The target is a RuvC-like resolvase from Caudoviricetes.

Target sequence: MPRILAIDPSLTSTGIARIDRDATGNRWSADLYCIKSKPNGNTMQATHRRIAAILHEVRKELDRMPQAVAMEAPAFASNSGSAMSRSWLWGRIYDAAAGLGVPIYVVTTNQRMKYATGKGNTGKDGVLAAAIHQWPDVGIKGNDEADALIVGAVTCRAIGLPIDTWPAGHYPFLDKVQHS

Starting minibinder sequence: MRRRFEATVSPVALRDPRGRVRSVVVRVRLALEEDGEVVRTMLFRIEYPGPDRERARAEALREALEEARR

This is the structural model for those sequences.
């Protein structure tokens, strides 16, 4: 059964969606959770340990040998003091996934939002509401799980194995999703 | 620490253009609880041919629980 691992990197709450999608049948499943992390100091050594702990949990998912990995593209800029650390985490996760030798799909924030809502610049609540509407039994409690699942859903459709019913107007970008 | 799954099981009939039930799609949500808090959610969408909602519901729950325990 094809497995897609979707990762939405975040220092505080990395979203994980492990999606198993039957190649020939109608069955799919998704395992959703977040890797929680708190700051443990303000030194580079503390940041390194924090990132390493998050990466340790991600490697457990990579050890399950997904057939494809999906990641949200790194956000440039914020005026946040943690921008370097977020890029560092993202790069470490990408490197670990690349070590598997499977395709890595990189879904931009605008692609994720367009996929969920039909618009490229909607707010967090619009994306969450769209996810709840698409998967009403999910009990999605927050944006982190929703974002990971949507990134995974884009990737499932890009490989020909969709898990949603969104219309074609939601994914005009599909053939342009970056992948390795 | 005590772990358990809380389950929500939602069967939905899919109909052909003539209105006959072609299959039953069962959506299952399993919430893994640790000490009363939900720490993980598993979703399943499984389609069963034929019109038997109660059989589809029961089978989907069984498959979801079995998968969750791996």
């Amino acid at each position: 059964m094809p497995r897609i691992l979707a990762i939405d990197p975040s220092l505080t709450s990395t979203g994980i969606a492990r999606i198993d999608r039957d190649a020939t049948g109608n069955r799919w499943s998704a395992d959703l959770y977040c890797i929680k992390s708190k700051p443990n100091g303000n030194t580079m050594q503390a940041t390194h340990r924090r990132i390493a702990a998050i990466l340790h949990e991600v490697r457990k998912e990579l050890d399950r040998m997904p057939q494809a990995v999906a990641m949200e593209a790194p956000a440039f800029a914020s005026n946040s003091g943690s921008a370097m650390s977020r890029s560092w985490l993202w790069g470490r996760i990408y490197d670990a996934a690349a070590g598997l030798g499977v395709p890595i799909y990189v879904v931009t924030t605008n692609q994720r939002m367009k996929y969920a809502t039909g618009k490229g610049n909607t707010g967090k609540d619009g994306v969450l509401a769209a996810a709840i509407h698409q998967w009403p039994d999910v009990g999605i409690k927050g944006n982190d799980e929703a974002d990971a699942l949507i990134v995974g859903a884009v990737t499932c459709r890009a490989i020909g194995l969709p898990i949603d019913t969104w219309p074609a107007g939601h994914y005009p970008f599909l053939d342009k999703v970056q992948h390795s | 620490m005590r772990r358990r799954f809380e389950a929500t099981v939602s069967p939905v009939a899919l109909r052909d253009p003539r209105g006959r039930v072609r299959s039953v799609v069962v959506r299952v949500r399993l919430a893994l609880e640790e000490d009363g808090e939900v720490v993980r959610t598993m979703l399943f969408r499984i389609e069963y041919p034929g019109p038997d909602r109660e059989r589809a519901r029961a089978e989907a729950l069984r498959e979801a629980l079995e998968e969750a325990r791996r």

All structures, and every verdict on whether an edit strengthens, weakens or preserves binding, are computed rather than measured.

## Round 1: R29L

Each round edits the reference, the best design so far, which at first is the starting design. Binder R29, on strand 2, rests against target D137, V138 and G139 and hydrogen-bonds to the V138 backbone. Does R29L leave the target bound more firmly?

Result: No, about as firmly, by prediction, so the reference stays. Leucine touches only target V138, which suggests that the arginine's other contacts add little.

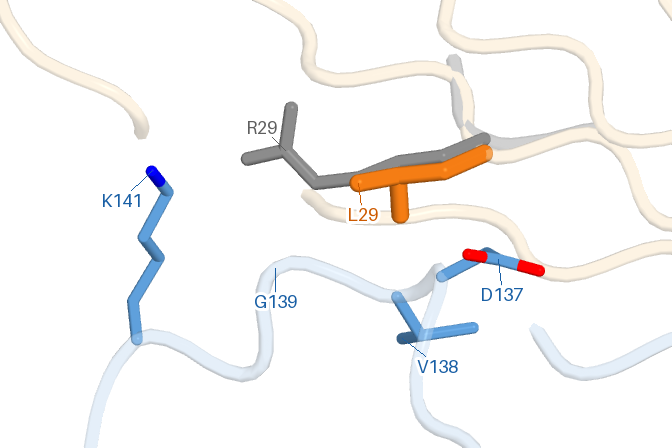
R29L beside target D137, V138 and G139, with the old side chain gray, the new one orange and target residues blue. Throughout, dashed lines are the polar contacts of just the one model drawn; the discussion ignores those that don't recur across predictions.

## Round 2: E63R

On the binder's helix, E63 forms a salt bridge with target R27. In your opinion, does E63R push affinity up or down?

Result: Down, in the prediction, and the edit is dropped. No reliable bound arrangement emerges, plausibly because an attracting pair of charges becomes two repelling arginines.

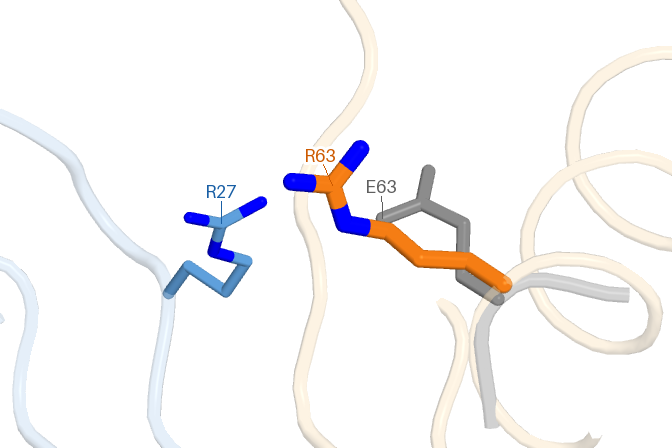
E63R beside target R27.

## Round 3: R40Y and R45I

On binder strand 3, R40 forms a salt bridge with target D31 and leans on Y33, near the target's positive R18 and R64. Binder R45 lies against target W28, pairs with its backbone and hydrogen-bonds to the N26 backbone. If R40Y and R45I were the only differences from the reference, would binding remain the same?

Result: No, it is predicted to decrease, and neither edit is kept. The binder's placement becomes uncertain. Both edits remove long, polar side chains, and either could be responsible.

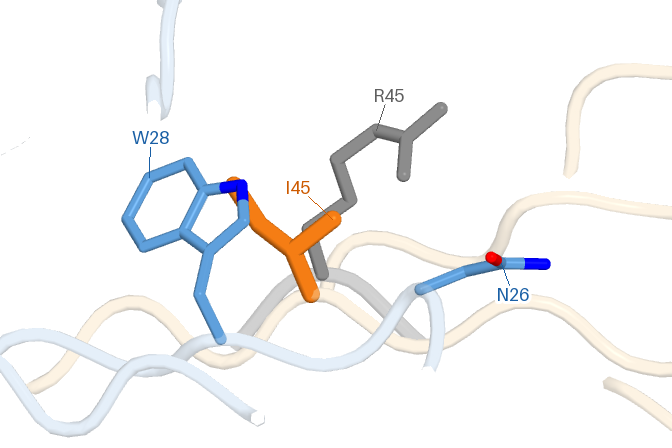
R45I near target N26 and W28, overlaid on the reference pose.

## Round 4: F44S

Binder F44, on strand 3, sits against target S29. Is F44S an edit you would regret ordering?

Result: Probably; modelled binding gets worse, so F44 stays. There is no dependable complex to inspect, but the small, polar serine may leave a gap where the ring covers the target's strand.

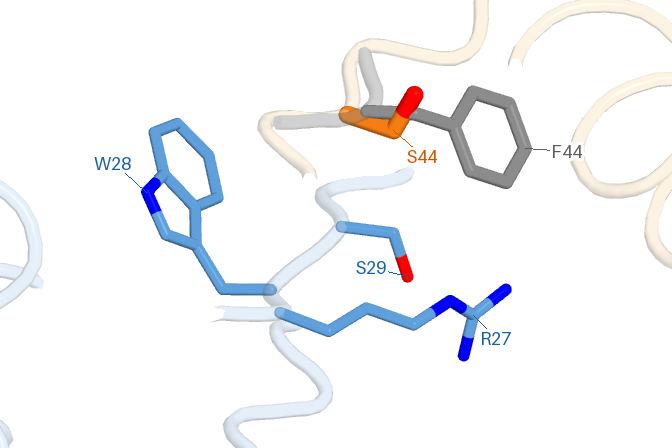
F44S near target R27, W28 and S29, overlaid on the reference pose.

## Round 5: R40L

Binder R40 pairs with the negative target D31 and touches Y33, but also lies near the target's like-charged R18 and R64. Does R40L give a firmer hold than the reference has?

Result: No, the predicted hold is less firm, and R40 stays. The variant finds no convincing position on the target. The salt bridge to D31 may be worth more than relief from the nearby positive charges.

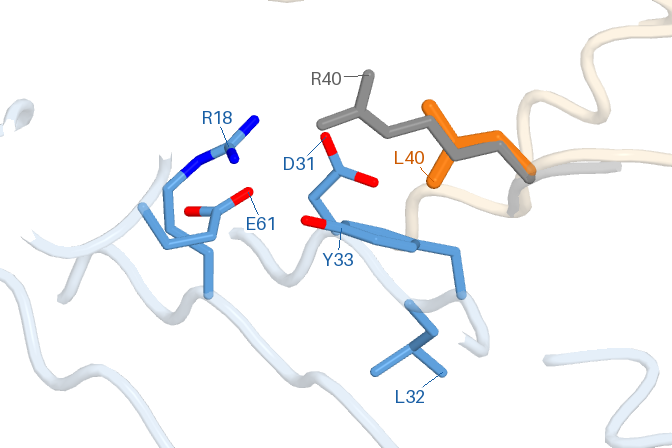
R40L near target R18, D31 and Y33, overlaid on the reference pose.

## Round 6: M42Y and L43V

In the middle of strand 3, binder M42 touches target D31. Binder L43 pairs with the backbone of target A30 and nestles against A30 and V138. Which way do you think M42Y with L43V moves affinity?

Result: Down, as computed, and both edits are discarded. The binding geometry is unresolved. Valine may be too short to reach target V138, though its effect cannot be separated from the tyrosine's.

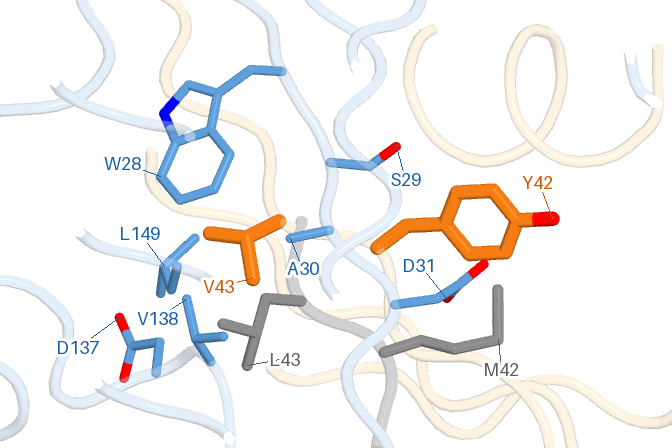
M42Y and L43V among target S29, A30, D31 and V138.

## Round 7: R27L

The binder's own R27, on strand 2, lies against target D137 and forms a salt bridge with it. With R27L as the only difference, would binding stay the same?

Result: No, it is expected to decrease, so the reference stands. No trustworthy pose shows why. Leucine removes the charge, but shape could matter as much, since a shorter, branched side chain may fit poorly against D137.

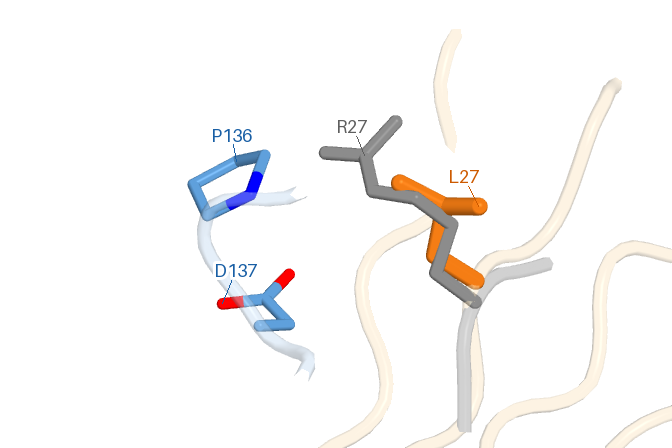
Binder edit R27L beside target P136 and D137.

## Round 8: L43F

Binder L43 contacts target A30 and V138 from the centre of strand 3. As far as binding goes, would you regret ordering L43F?

Result: No, it improves predicted binding and becomes the reference. F43 keeps the backbone bond to target A30 and the contact with V138, and now presses on W28 and D137 instead of A30. The larger ring probably fills the space between the target's strand and helix better. Elsewhere, binder E67 gains a salt bridge with target R3, while binder R29 loses its hold on V138.

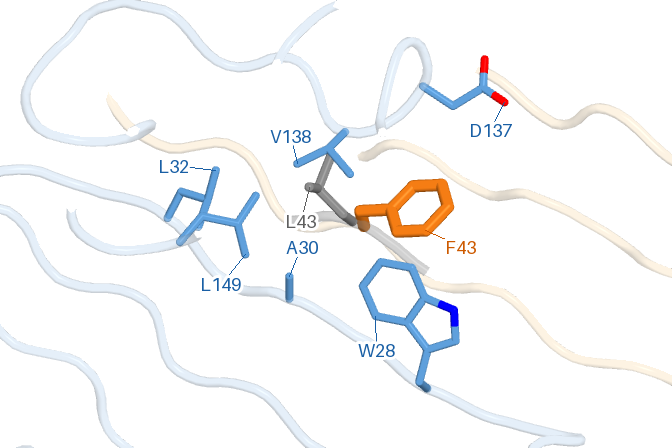
L43F among target W28, A30, D137 and V138.

## Round 9: E63G and E67D

Two glutamates on the binder's helix form salt bridges, E63 with target R27 and E67 with target R3. E67 is also near the negative target D20. Do E63G and E67D leave the target more tightly bound?

Result: No, far less tightly, by prediction, and both are dropped. The binder cannot be placed with confidence. Glycine removes a charge and tends to destabilize helices, while aspartate has less reach than glutamate, so both may contribute.

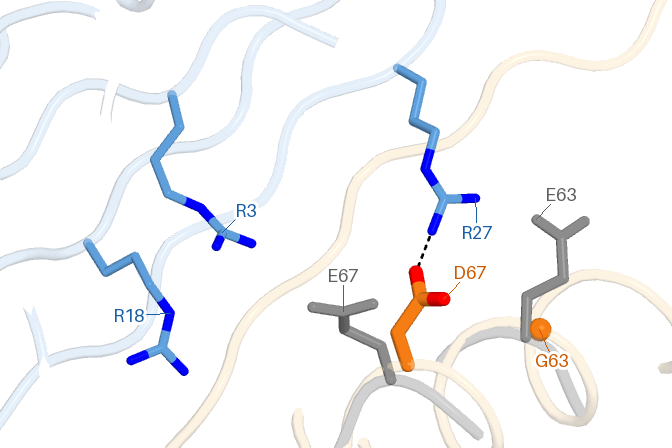
E63G and E67D near target R3, R18 and R27.

## Round 10: R29N

In the current reference, binder R29 only grazes the target from P136 to G139. Would you expect R29N to raise or lower affinity?

Result: Neither, it seems from the prediction, so R29 stays. Asparagine hydrogen-bonds to the backbones of target D137 and V138. These bonds may simply replace bonds to water, for little net gain.

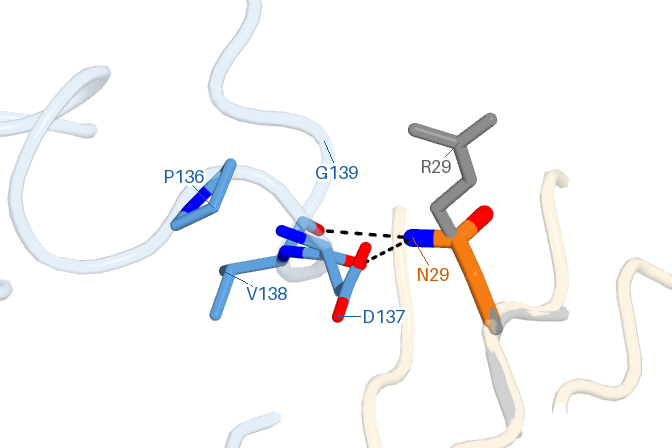
R29N beside target P136, D137, V138 and G139.

## Round 11: R45T, E63D and R70L

Binder R45 pairs with and rests on target W28, and binder E63 bridges to target R27. The binder's last residue, R70, lies near target R3 and makes a backbone hydrogen bond with target R64. Would binding be unchanged after R45T, E63D and R70L?

Result: No, computed binding would fall sharply, and none is kept. No clear pose emerges. The shorter aspartate might strain the bridge to target R27, but the three effects cannot be untangled.

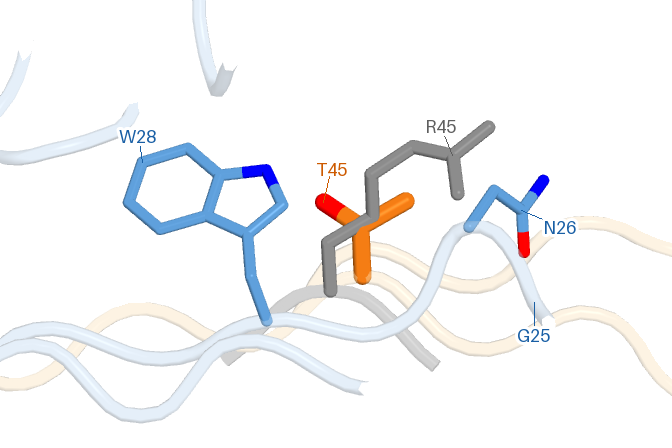
R45T near target G25, N26 and W28.

## Round 12: M42F

Binder M42 lies against target D31, across the paired strands. Would ordering M42F be a cause for regret?

Result: No, modelled binding improves, and this is the new reference. F42 covers both target S29 and D31, suggesting that a flat ring suits this face of the strand. Binder F44 shifts from target S29 to R27, and binder R45 gains hydrogen bonds to the target backbone at G25 and N26. Binder R40 packs less against D31, and binder E67 loses its bridge to target R3.

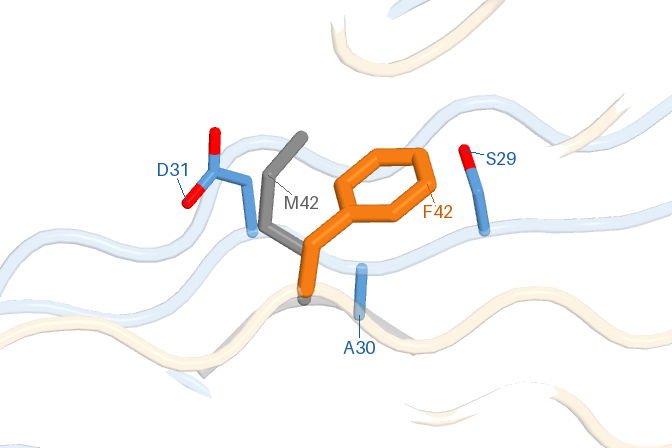
M42F beside target S29, A30 and D31.

## Round 13: R45H

Binder R45 now bonds to the backbones of target G25 and N26, besides pairing with and leaning on W28. Does R45H hold the target more firmly than the reference does?

Result: No, less firmly in the model, so it is set aside. Histidine keeps both W28 interactions but loses the bonds to G25 and N26, perhaps because its rigid ring cannot reach that loop. Binder F42 also loses contact with target S29.

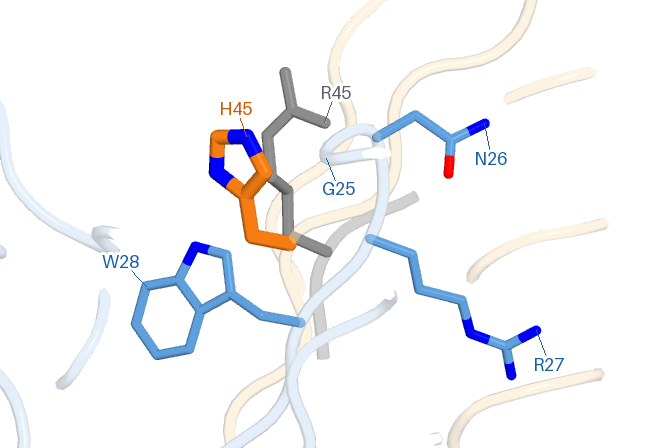
R45H beside target G25, N26 and W28.

## Round 14: R29Q, E67Q and R70D

In this reference, binder R29 touches target G139, binder E67 forms a salt bridge with target R27, and binder R70 sits near the like-charged target R3. What is your view: do R29Q, E67Q and R70D push affinity up or down?

Result: Down, by prediction, and the reference is unchanged. Q29 hydrogen-bonds to the target's D137 backbone, Q67 bonds to target D20 and S29, and D70 makes a backbone bond with target R64. These may fail to repay the lost salt bridge, but the contacts do not clearly explain the decline.

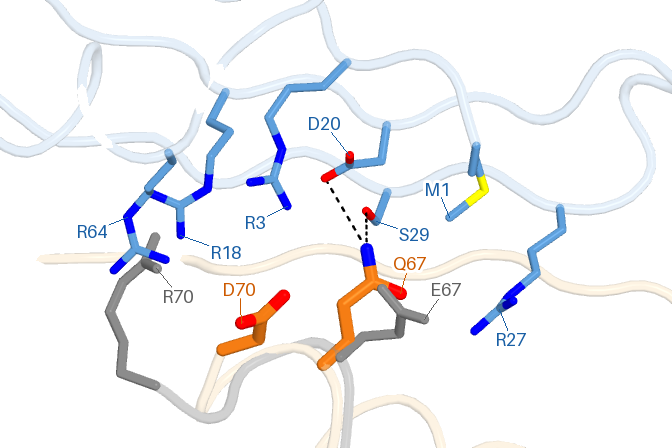
E67Q and R70D among target R3, D20, R27, S29 and R64.

## Round 15: R45M

Binder R45 runs along target W28 and hydrogen-bonds to the loop at G25 and N26. If R45M were the sole change, would binding hold steady?

Result: No, a large decrease is predicted, and the edit is rejected. The variant has no well-defined position on the target. Methionine is long and flexible but lacks a hydrogen-bond donor, so this site may prefer a polar tip.

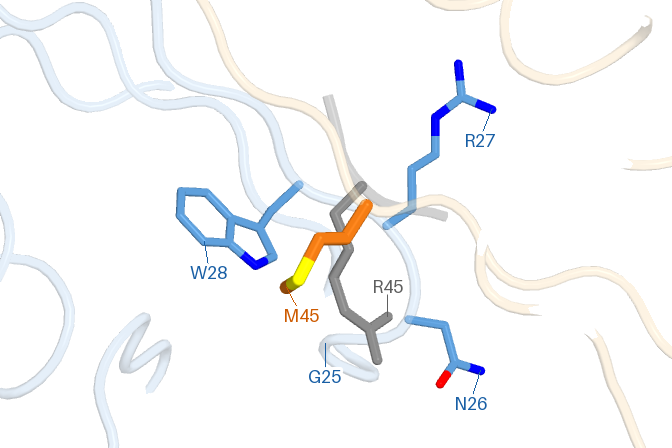
R45M near target G25, N26 and W28, overlaid on the reference pose.

## Round 16: F43M and I46Y

Binder F43 fits against target W28, D137 and V138, while binder I46, further along strand 3, touches target R27. Is F43M with I46Y an order you would regret?

Result: Probably; predicted binding gets much worse, and neither edit is kept. The modelled complex is too uncertain to read. Losing the ring at 43 is a plausible cause, though a bulky tyrosine at 46 could also interfere.

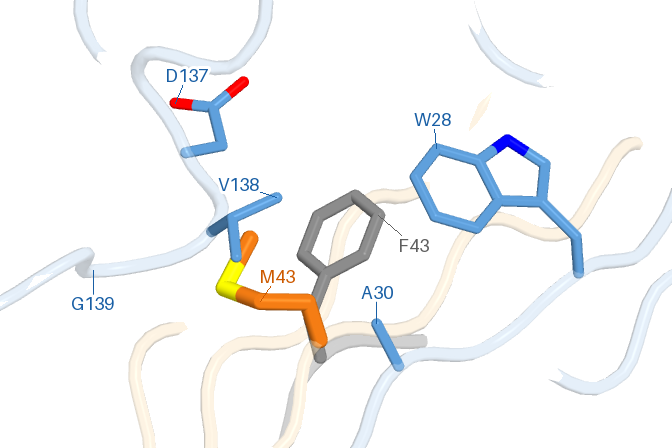
F43M near target W28, A30, D137 and V138, overlaid on the reference pose.

## Round 17: R45Q, E47K and R53L

Binder R45 contacts target G25, N26 and W28, and binder E47 touches target N26 and pairs with its backbone. R53, on the binder's helix, has no lasting target contact. Do R45Q, E47K and R53L leave the target bound more firmly?

Result: Yes, more firmly, as computed, and all three enter the reference. Q45 keeps both W28 interactions but loses the loop hydrogen bonds, K47 keeps only the backbone pairing with N26, and L53 makes no steady contact. Binder R70 no longer sits near the like-charged target R3. These contacts do not readily explain the gain, and no single edit can take the credit.

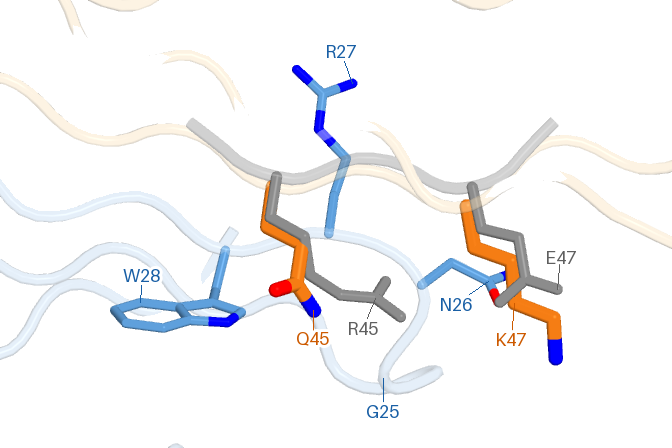
R45Q and E47K beside target G25, N26, R27 and W28.

## Round 18: F5Y and R27M

Binder F5, on strand 1, makes no consistent contact with the target, while binder R27 rests on target D137 in a salt bridge. Would you say F5Y with R27M sends affinity up or down?

Result: Up, in the prediction, and both are carried forward. Y5 still has no steady target contact. M27 lies against D137 without the salt bridge, and binder R29 gains contact with target G139 and a hydrogen bond to the V138 backbone. Unbranched methionine may fit where leucine does not, although F5Y could also account for the gain.

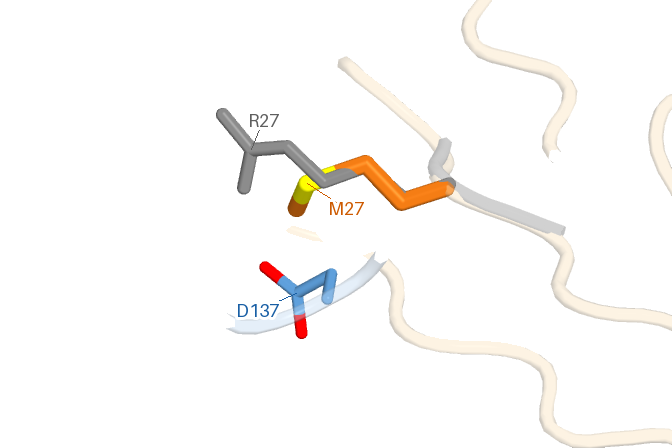
Binder edit R27M beside target D137.

## What the predictions favor

The best design comes from round 18 and is predicted to bind far better than the start. It carries F5Y, R27M, M42F, L43F, R45Q, E47K and R53L.

Final sequence: MRRRYEATVSPVALRDPRGRVRSVVVMVRLALEEDGEVVRTFFFQIKYPGPDLERARAEALREALEEARR

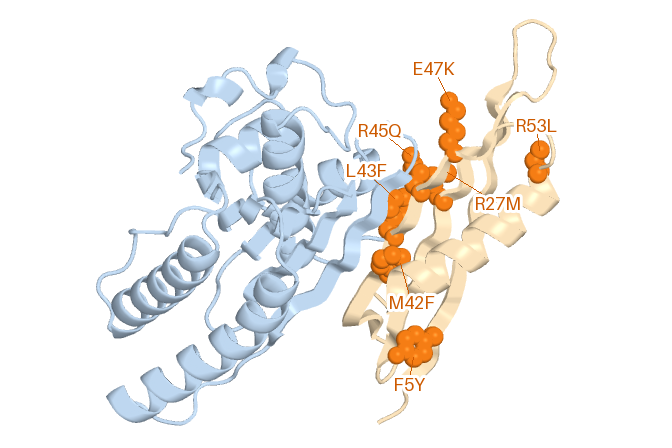
The final complex, with the target pale blue, the binder pale orange and side chains that differ from the start as orange spheres.

The predictions favor a binder that pairs a strand with the target's own: binder positions 41, 43, 45 and 47 make backbone hydrogen bonds with target L32, A30, W28 and N26. Aromatic rings suit the middle of this strand. The clearest evidence is for binder F43, against target W28, D137 and V138, and binder F42, over target S29 and D31, since each helps as a single edit. Shrinking binder F44 to serine is disfavored.

Around these rings, the predictions favor keeping two charge pairs, binder R40 with target D31 and binder E63 with target R27. Binder position 45 appears to suit a flexible side chain with a polar tip, arginine or glutamine, and position 27 a long, unbranched one, arginine or methionine. Glutamine and methionine at these sites are tested only alongside other edits. Binder position 29 is tolerant, accepting leucine or asparagine with little predicted change. The binder substitutions that the predictions advise avoiding are leucine at 27 or 40, histidine or methionine at 45, and a reversed charge at 63.